A two-helix minibinder against a DUF1018 domain-containing protein

The surface that the binder covered on its target, a DUF1018 domain-containing protein, was mostly helical, with aromatic and aliphatic side chains lying among glutamates and lysines. The binder, 64 residues long, laid two helices across it. All structures and outcomes here were computed, not measured in a laboratory.

Target sequence: MEKIKNGQIKYIHILKNKLNLKDEDYRNLLESKFNKKTSKDLSSKQAEILIKILERLIDNYATEKQKNKLNSLYRKVYKEKDKKEFIEEYLGKGKTENNMNIQECSKLIYILEEIVEWQEKKFGGNNE

Starting binder sequence: SEEERRKRKMRRILKFFLKVFVHMVEEILEAIESGSRSDSEIAEAAREAIAFYRAIIEDDLALN

Predicted complex (target, then binder):
Amino acid sequence: MEKIKNGQIKYIHILKNKLNLKDEDYRNLLESKFNKKTSKDLSSKQAEILIKILERLIDNYATEKQKNKLNSLYRKVYKEKDKKEFIEEYLGKGKTENNMNIQECSKLIYILEEIVEWQEKKFGGNNE
Amino acid sequence: SEEERRKRKMRRILKFFLKVFVHMVEEILEAIESGSRSDSEIAEAAREAIAFYRAIIEDDLALN
């Protein structure tokens, strides 16, 4: 059984950092899926499976296009950059633009789009 | 319990939409104070803000 490769260890580290997984959640993933305490104990095949799991989780996170749209809309509505409280109030404590999923981001985008449409229609001053 | 989690989520979401509604009311008040809009335009903007609040809240509460 081939041991985990250094390249796999490095790539798993990159994916884990992108996901902002808490250490407890990461350890629970390793234990539940592979019955291992650390990624260094994985076989090369187990590391391939872990990498695919992490990549799929990243694919479920809001896209860069969605996050850019969310930022743009938020600044149009509230005229400020800091949307932390707005996100946490709707999605829950600890949620950020970097750990929200596609569906959560789409909901916030929808809400902000409706407010922007209302603002521009009624207060934008464009009668033409 | 699951019911307590659902009640906390509902209260959080209601608070969120209350803050959104307050923001919309503040924009209406600014339009009134500036004199930039007619009374009928302000009334229509207020009616649409209320409709927005009702529609969004009902959709989120119905899904929860």

Each round made one or more substitutions in the binder and compared the result with the reference, meaning the best design up to that point. The starting binder was the first reference.

1. Leucine in place of Phe52, on the second helix, was predicted to stabilize the complex. The phenylalanine had rested against the target's Glu114 and Ile115, whereas leucine met Glu114 and Trp118. Elsewhere, binder Glu48 gained a salt bridge to target Lys121, while binder Glu27 lost its hydrogen bond to target Gln119 and binder Ile56 left target Tyr110. A smaller hydrophobic side chain may have fitted better beside the tryptophan. This variant became the reference.

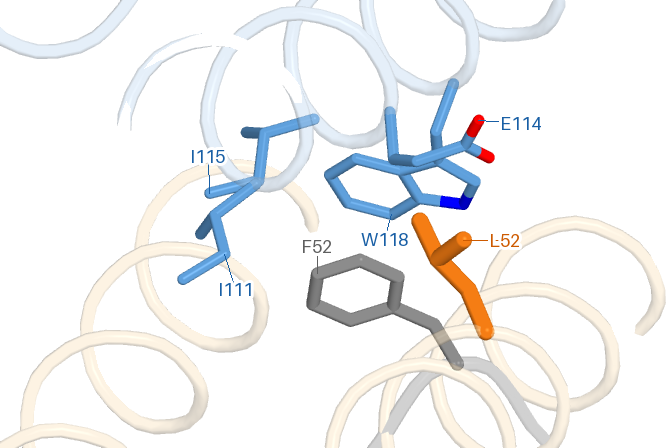
Leucine (orange) in place of Phe52 (gray), with target Ile111, Glu114, Ile115 and Trp118 in blue. Here and below, any dashes link polar atoms that lie close in one sampled model; the description keeps to bonds found in a majority of the models.

2. Phenylalanine in place of Lys19, on the first helix, was predicted to destabilize the complex severely. The lysine had formed salt bridges with the target's Glu85 and Glu89. The variant could not be placed reliably, but an uncharged ring presumably had little to offer this acidic patch.

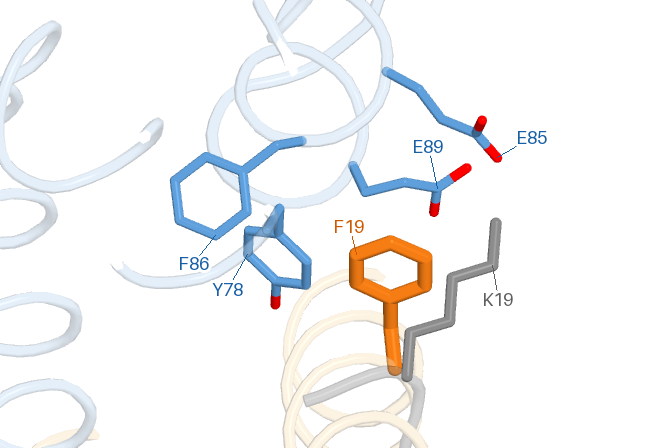
Phenylalanine in place of Lys19, with target Tyr78, Glu85, Phe86 and Glu89.

3. With glutamine in place of Met24, on the first helix, the prediction was a large destabilization. Methionine had lain against the target's Trp118, and no trustworthy arrangement emerged without it. Glutamine is similar in length, so the likely cost was putting a polar amide against an aromatic surface.

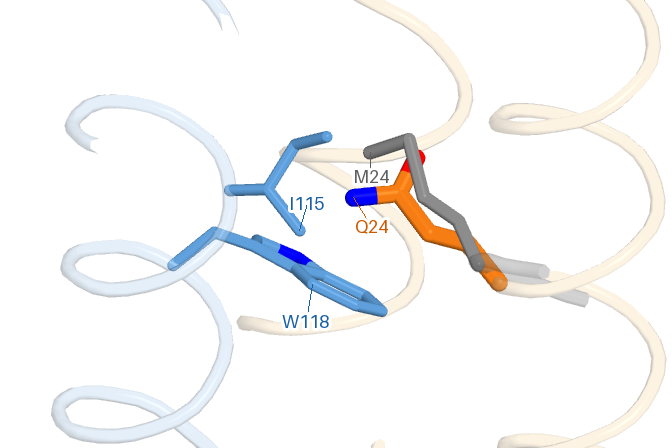
Glutamine in place of Met24, overlaid on the reference pose, with target Ile115 and Trp118.

4. Histidine in place of Lys15, on the first helix, left predicted stability about the same. The lysine's salt bridge to target Glu89 gave way to a glancing contact, and binder Glu48 lost its bridge to target Lys121. Neither pairing seemed essential, and the reference kept its lysine.

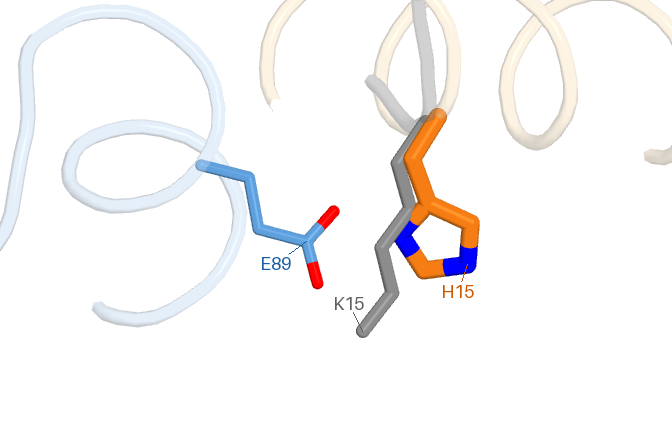
Histidine in place of Lys15, with target Glu89.

5. Tryptophan in place of His23, together with lysine in place of Ile56, was predicted to destabilize the complex greatly. On the first helix, histidine had touched target Val77 and Tyr78 and hydrogen-bonded to Gln119 and the Val77 backbone. On the second, isoleucine had leaned on target Ile111 and Glu114. The variant's position was uncertain, and the added bulk, the new charge or both could have been responsible.

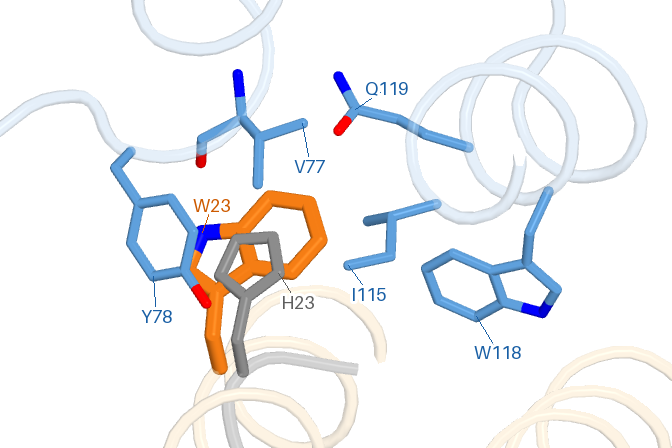
Tryptophan in place of His23, with target Val77, Tyr78, Ile115, Trp118 and Gln119.

6. This round put lysine in place of Arg37 and aspartate in place of Glu48, and the pair was predicted to stabilize the complex. In the binder's connecting loop, lysine still lay against target Phe123 and hydrogen-bonded to the backbone of Lys122, though no longer to that of Phe123. On the second helix, the shorter aspartate kept the salt bridge to target Lys122 and dropped the one to Lys121. Binder Glu27 regained its hydrogen bond to target Gln119. These mixed changes did not clearly explain the gain. Both substitutions were carried forward.

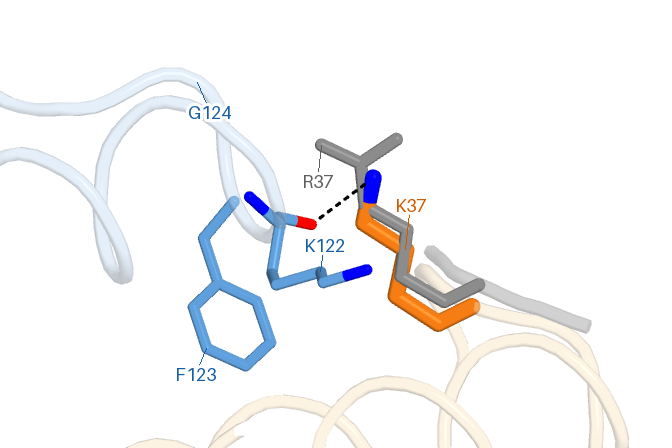
Lysine in place of Arg37, with target Lys122, Phe123 and Gly124.

7. Arginine in place of Ile13, on the first helix, made no appreciable difference to predicted stability. Isoleucine had only grazed the target's Tyr90, while arginine settled against it and hydrogen-bonded to its backbone. However, the bond from binder Glu27 to target Gln119 disappeared, perhaps offsetting the benefit. The substitution was not kept.

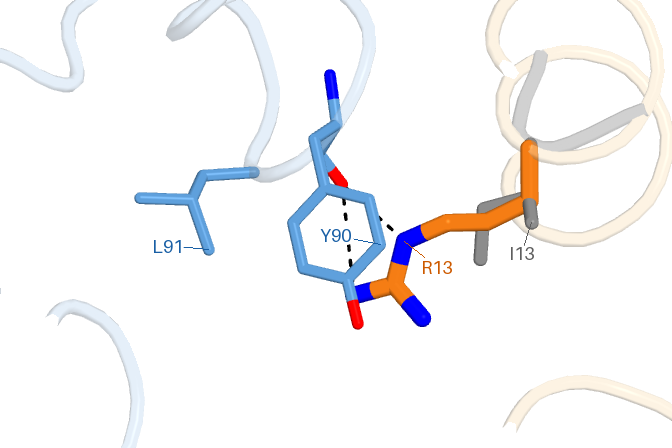
Arginine in place of Ile13, with target Tyr90 and Leu91.

8. Arginine in place of Ile28, further along that helix, was predicted to destabilize the complex sharply. Isoleucine had covered part of the target's Trp118, and the variant found no dependable binding position. As at binder position 24, a polar group probably sat poorly where a nonpolar one had met the ring.

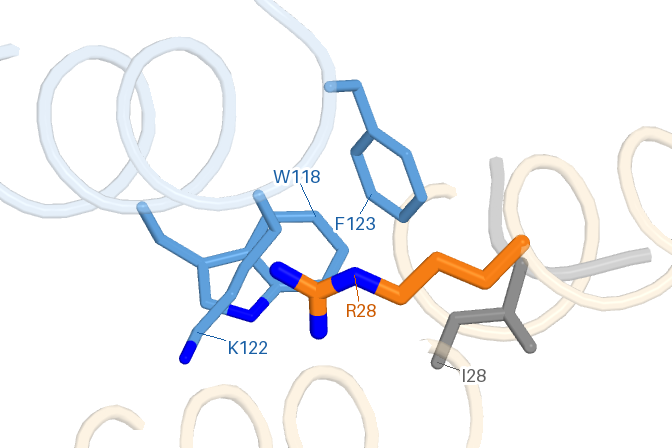
Arginine in place of Ile28, overlaid on the reference pose, with target Trp118, Lys122 and Phe123.

9. Putting glutamate in place of Lys19 was predicted to destabilize the complex. The salt bridges to target Glu85 and Glu89 were lost, and although the glutamate paired with target Lys81, it also sat near the negative charge of Glu89. Taken with round 2, this suggested that the position needed a positive side chain.

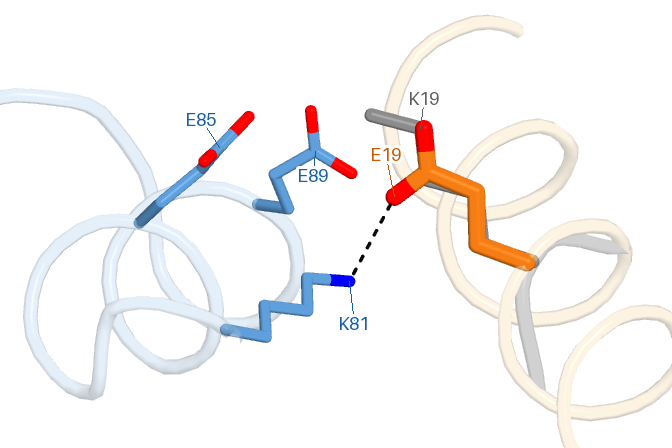
Glutamate in place of Lys19, with target Lys81, Glu85 and Glu89.

10. For glutamine in place of Met24 combined with tyrosine in place of Asp60, the prediction was a much less stable complex. Methionine had contacted target Trp118, and the aspartate, late in the second helix, had hydrogen-bonded to target Tyr90. No new contacts could be assigned with confidence. Glutamine alone had already been very damaging, so the tyrosine's own effect remained unknown.

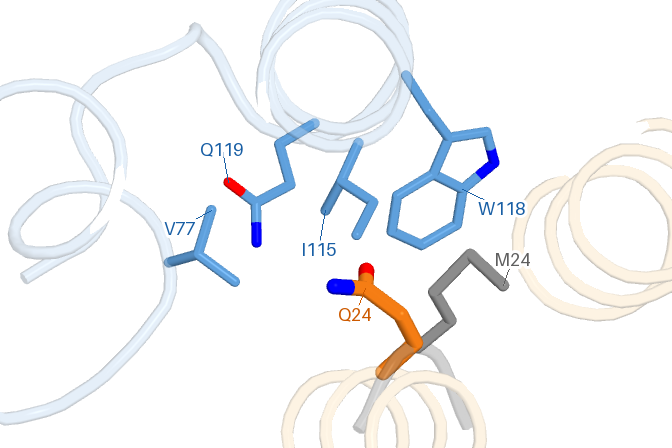
Glutamine in place of Met24, with target Val77, Ile115, Trp118 and Gln119.

11. Glutamine in place of Met24, now with isoleucine in place of Ala45, was predicted to destabilize the complex heavily. The alanine, on the second helix, had nestled against target Lys122 and Phe123, its backbone hydrogen-bonded to Trp118. Isoleucine might have crowded that spot, but the modelled arrangement was unreliable, and losing the methionine could have accounted for the result by itself.

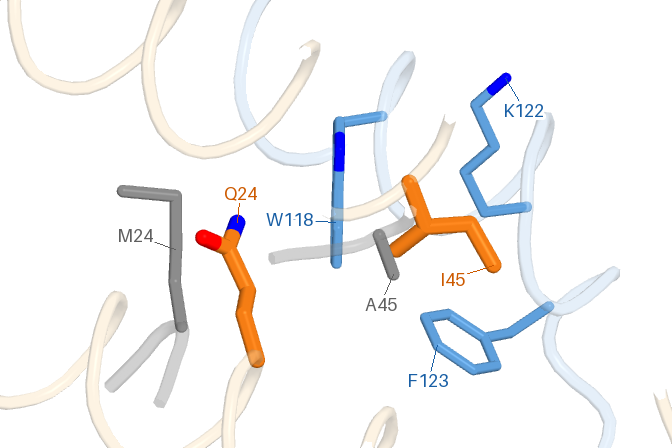
Isoleucine in place of Ala45 and glutamine in place of Met24, with target Trp118, Lys122 and Phe123.

12. Arginine in place of Lys37 was predicted neither to stabilize nor to destabilize the complex noticeably. It restored the hydrogen bond to the backbone of target Phe123 and kept the lysine's contacts. Since the two residues performed alike, the gain in round 6 probably owed more to binder Asp48. Lysine stayed in the reference.

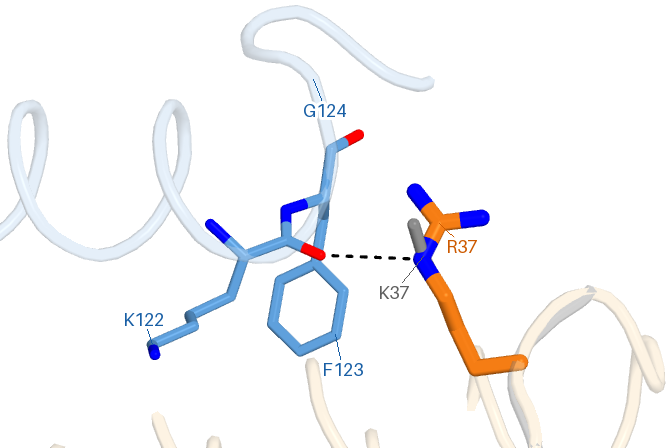
Arginine in place of Lys37, with target Lys122, Phe123 and Gly124.

13. Leucine in place of Ile13 and tryptophan in place of Val20, both on the first helix, were together predicted to destabilize the complex strongly. Isoleucine had merely brushed target Tyr90, while valine had sat against target Ile115. The variant had no well-defined placement. Crowding by the large indole seemed the likelier cause, though neither substitution was tested alone.

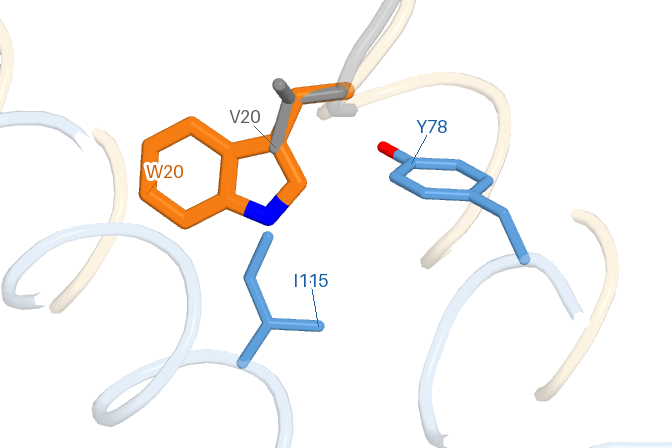
Tryptophan in place of Val20, with target Tyr78 and Ile115.

14. Proline in place of Phe17 brought a large predicted destabilization. The phenylalanine had pressed against the target's Tyr90 and Ile111, and the variant could not be positioned with any certainty. Proline lacks a backbone amide hydrogen, so it probably disturbed the first helix as well as removing the aromatic contact.

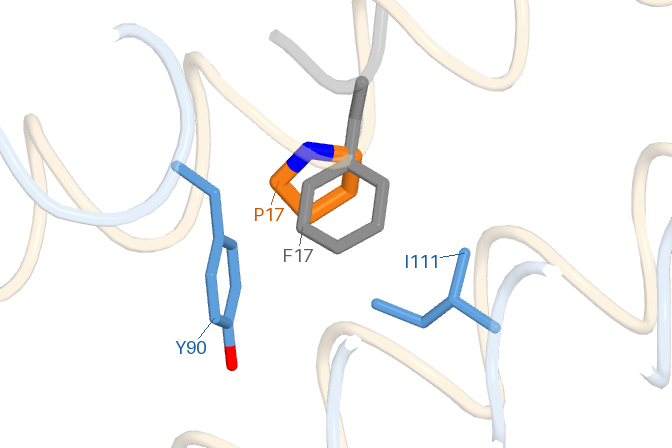
Proline in place of Phe17, with target Tyr90 and Ile111.

15. Proline in place of Asp48 was predicted to destabilize the complex. It touched target Trp118 but gave up the salt bridge to Lys122. Binder Ala49 and Leu52 both came away from target Trp118, and Leu52 also from target Glu114, which suggested a distorted second helix. A new contact between binder Ile28 and target Phe123 evidently did not compensate.

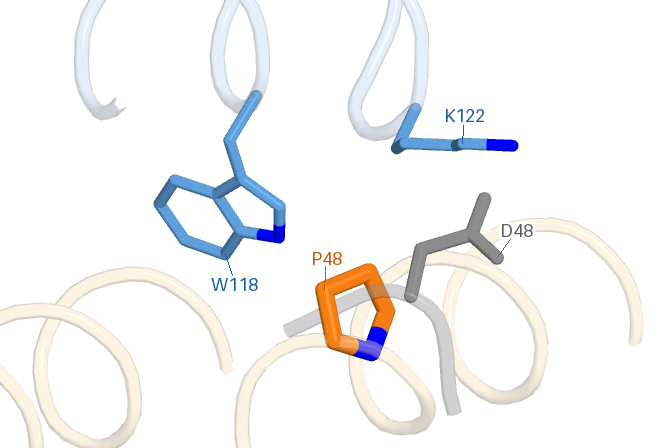
Proline in place of Asp48, with target Trp118 and Lys122.

16. Arginine in place of His23 was predicted to stabilize the complex. Like histidine, it lay against target Val77 and Tyr78 and hydrogen-bonded to the Val77 backbone, although it brought a positive charge near target Lys79. The binder's Lys15, Phe16 and Glu27 gained contacts with the target's Glu89, Leu108 and Phe123, respectively, so the benefit may have come from a better seating of the whole first helix. This design became the reference.

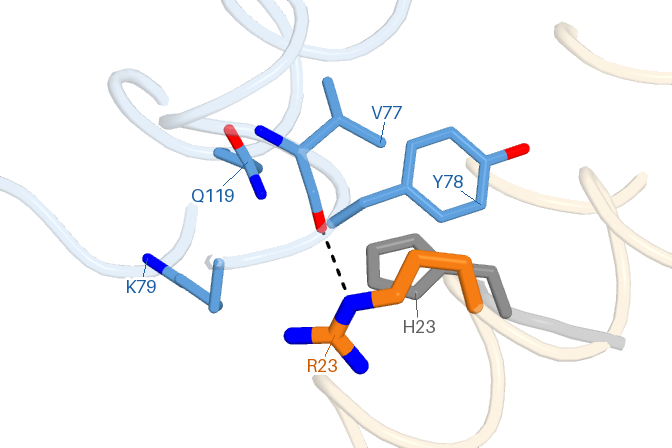
Arginine in place of His23, with target Val77, Tyr78, Lys79 and Gln119.

17. Arginine in place of Lys37, tried on this new reference, left the complex's predicted stability essentially unchanged. The extra hydrogen bond to the backbone of target Phe123 again appeared without evident benefit, and lysine was retained.

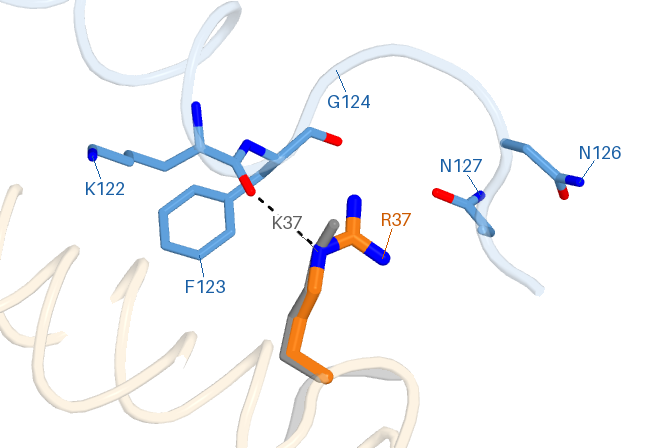
Arginine in place of Lys37, with target Lys122, Phe123, Gly124, Asn126 and Asn127.

18. With threonine in place of Lys37 and glycine in place of Leu52, the complex was predicted to be greatly destabilized. Threonine lost the hydrogen bond to the backbone of target Lys122 and scarcely reached Phe123. Glycine made no lasting contact where leucine had met target Glu114 and Trp118, and its flexibility may also have loosened the helix. The two effects could not be separated.

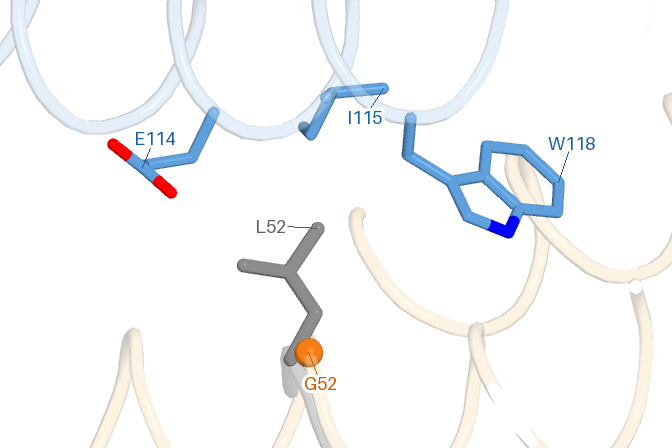
Glycine in place of Leu52, with target Glu114, Ile115 and Trp118.

19. Histidine in place of Glu27 and leucine in place of Ala31, both on the first helix, were predicted to destabilize the complex. Histidine kept the contacts with target Trp118, Gln119 and Phe123, including the hydrogen bond to Gln119, and leucine touched Phe123 as alanine had. Those contacts did not explain the result, but binder Val20 came away from target Ile115, hinting that the bulkier pair had shifted the helix. Neither was kept.

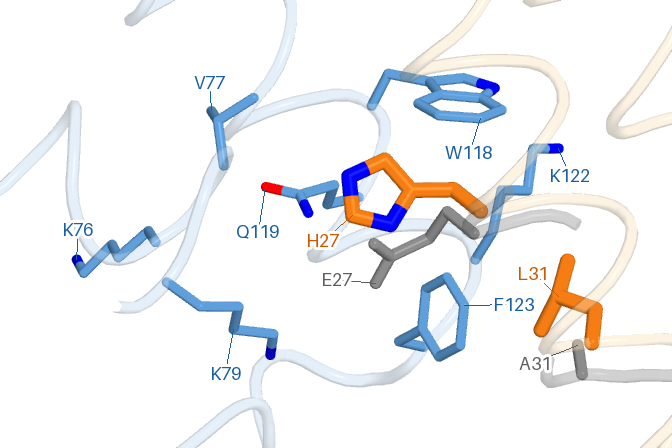
Histidine in place of Glu27 and leucine in place of Ala31, with target residues including Trp118, Gln119 and Phe123.

The best design overall was the one from round 16, carrying Arg23, Lys37, Asp48 and Leu52. It was predicted to form a far more stable complex than the starting binder, and its interface was modelled with confidence.

Final binder sequence: SEEERRKRKMRRILKFFLKVFVRMVEEILEAIESGSKSDSEIAEAARDAIALYRAIIEDDLALN

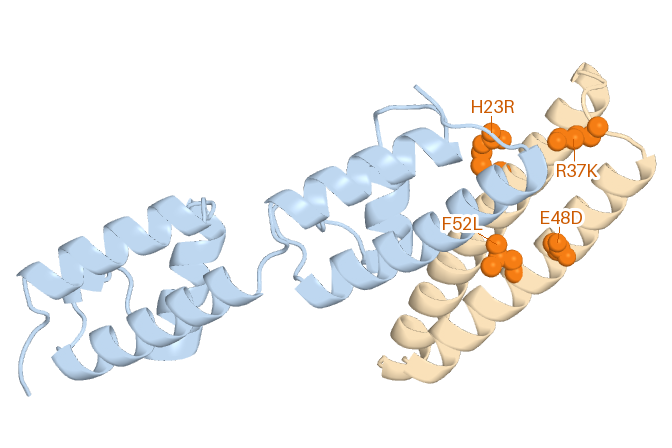
The whole final complex, with the target in pale blue, the binder in pale orange and the side chains that differ from the start as orange spheres.

So what did this target want from a binder? The predictions favored a nonpolar center. The binder's Phe16 and Phe17 covered target Tyr90 and Ile111, its compact Val20 met target Ile115, and its Met24, Ile28, Ala49 and Leu52 gathered around target Trp118. At binder position 52, leucine was preferred to phenylalanine.

Around that center, they favored a positive side chain at binder position 19, facing target Glu85 and Glu89, and arginine at 23, beside target Val77 and Tyr78. Aspartate suited binder position 48, opposite target Lys122, and either lysine or arginine served at 37. Binder positions 13 and 15 each tolerated a substitution.

The predictions argued against polar replacements at binder positions 24 and 28, loss of the positive charge at 19, and proline in either helix. Tryptophan at 20 or 23, glycine at 52 and added bulk at 27 and 31 were also suspect, though tested only in pairs of substitutions. An extra hydrogen bond to the target's backbone was not, by itself, enough to raise predicted stability.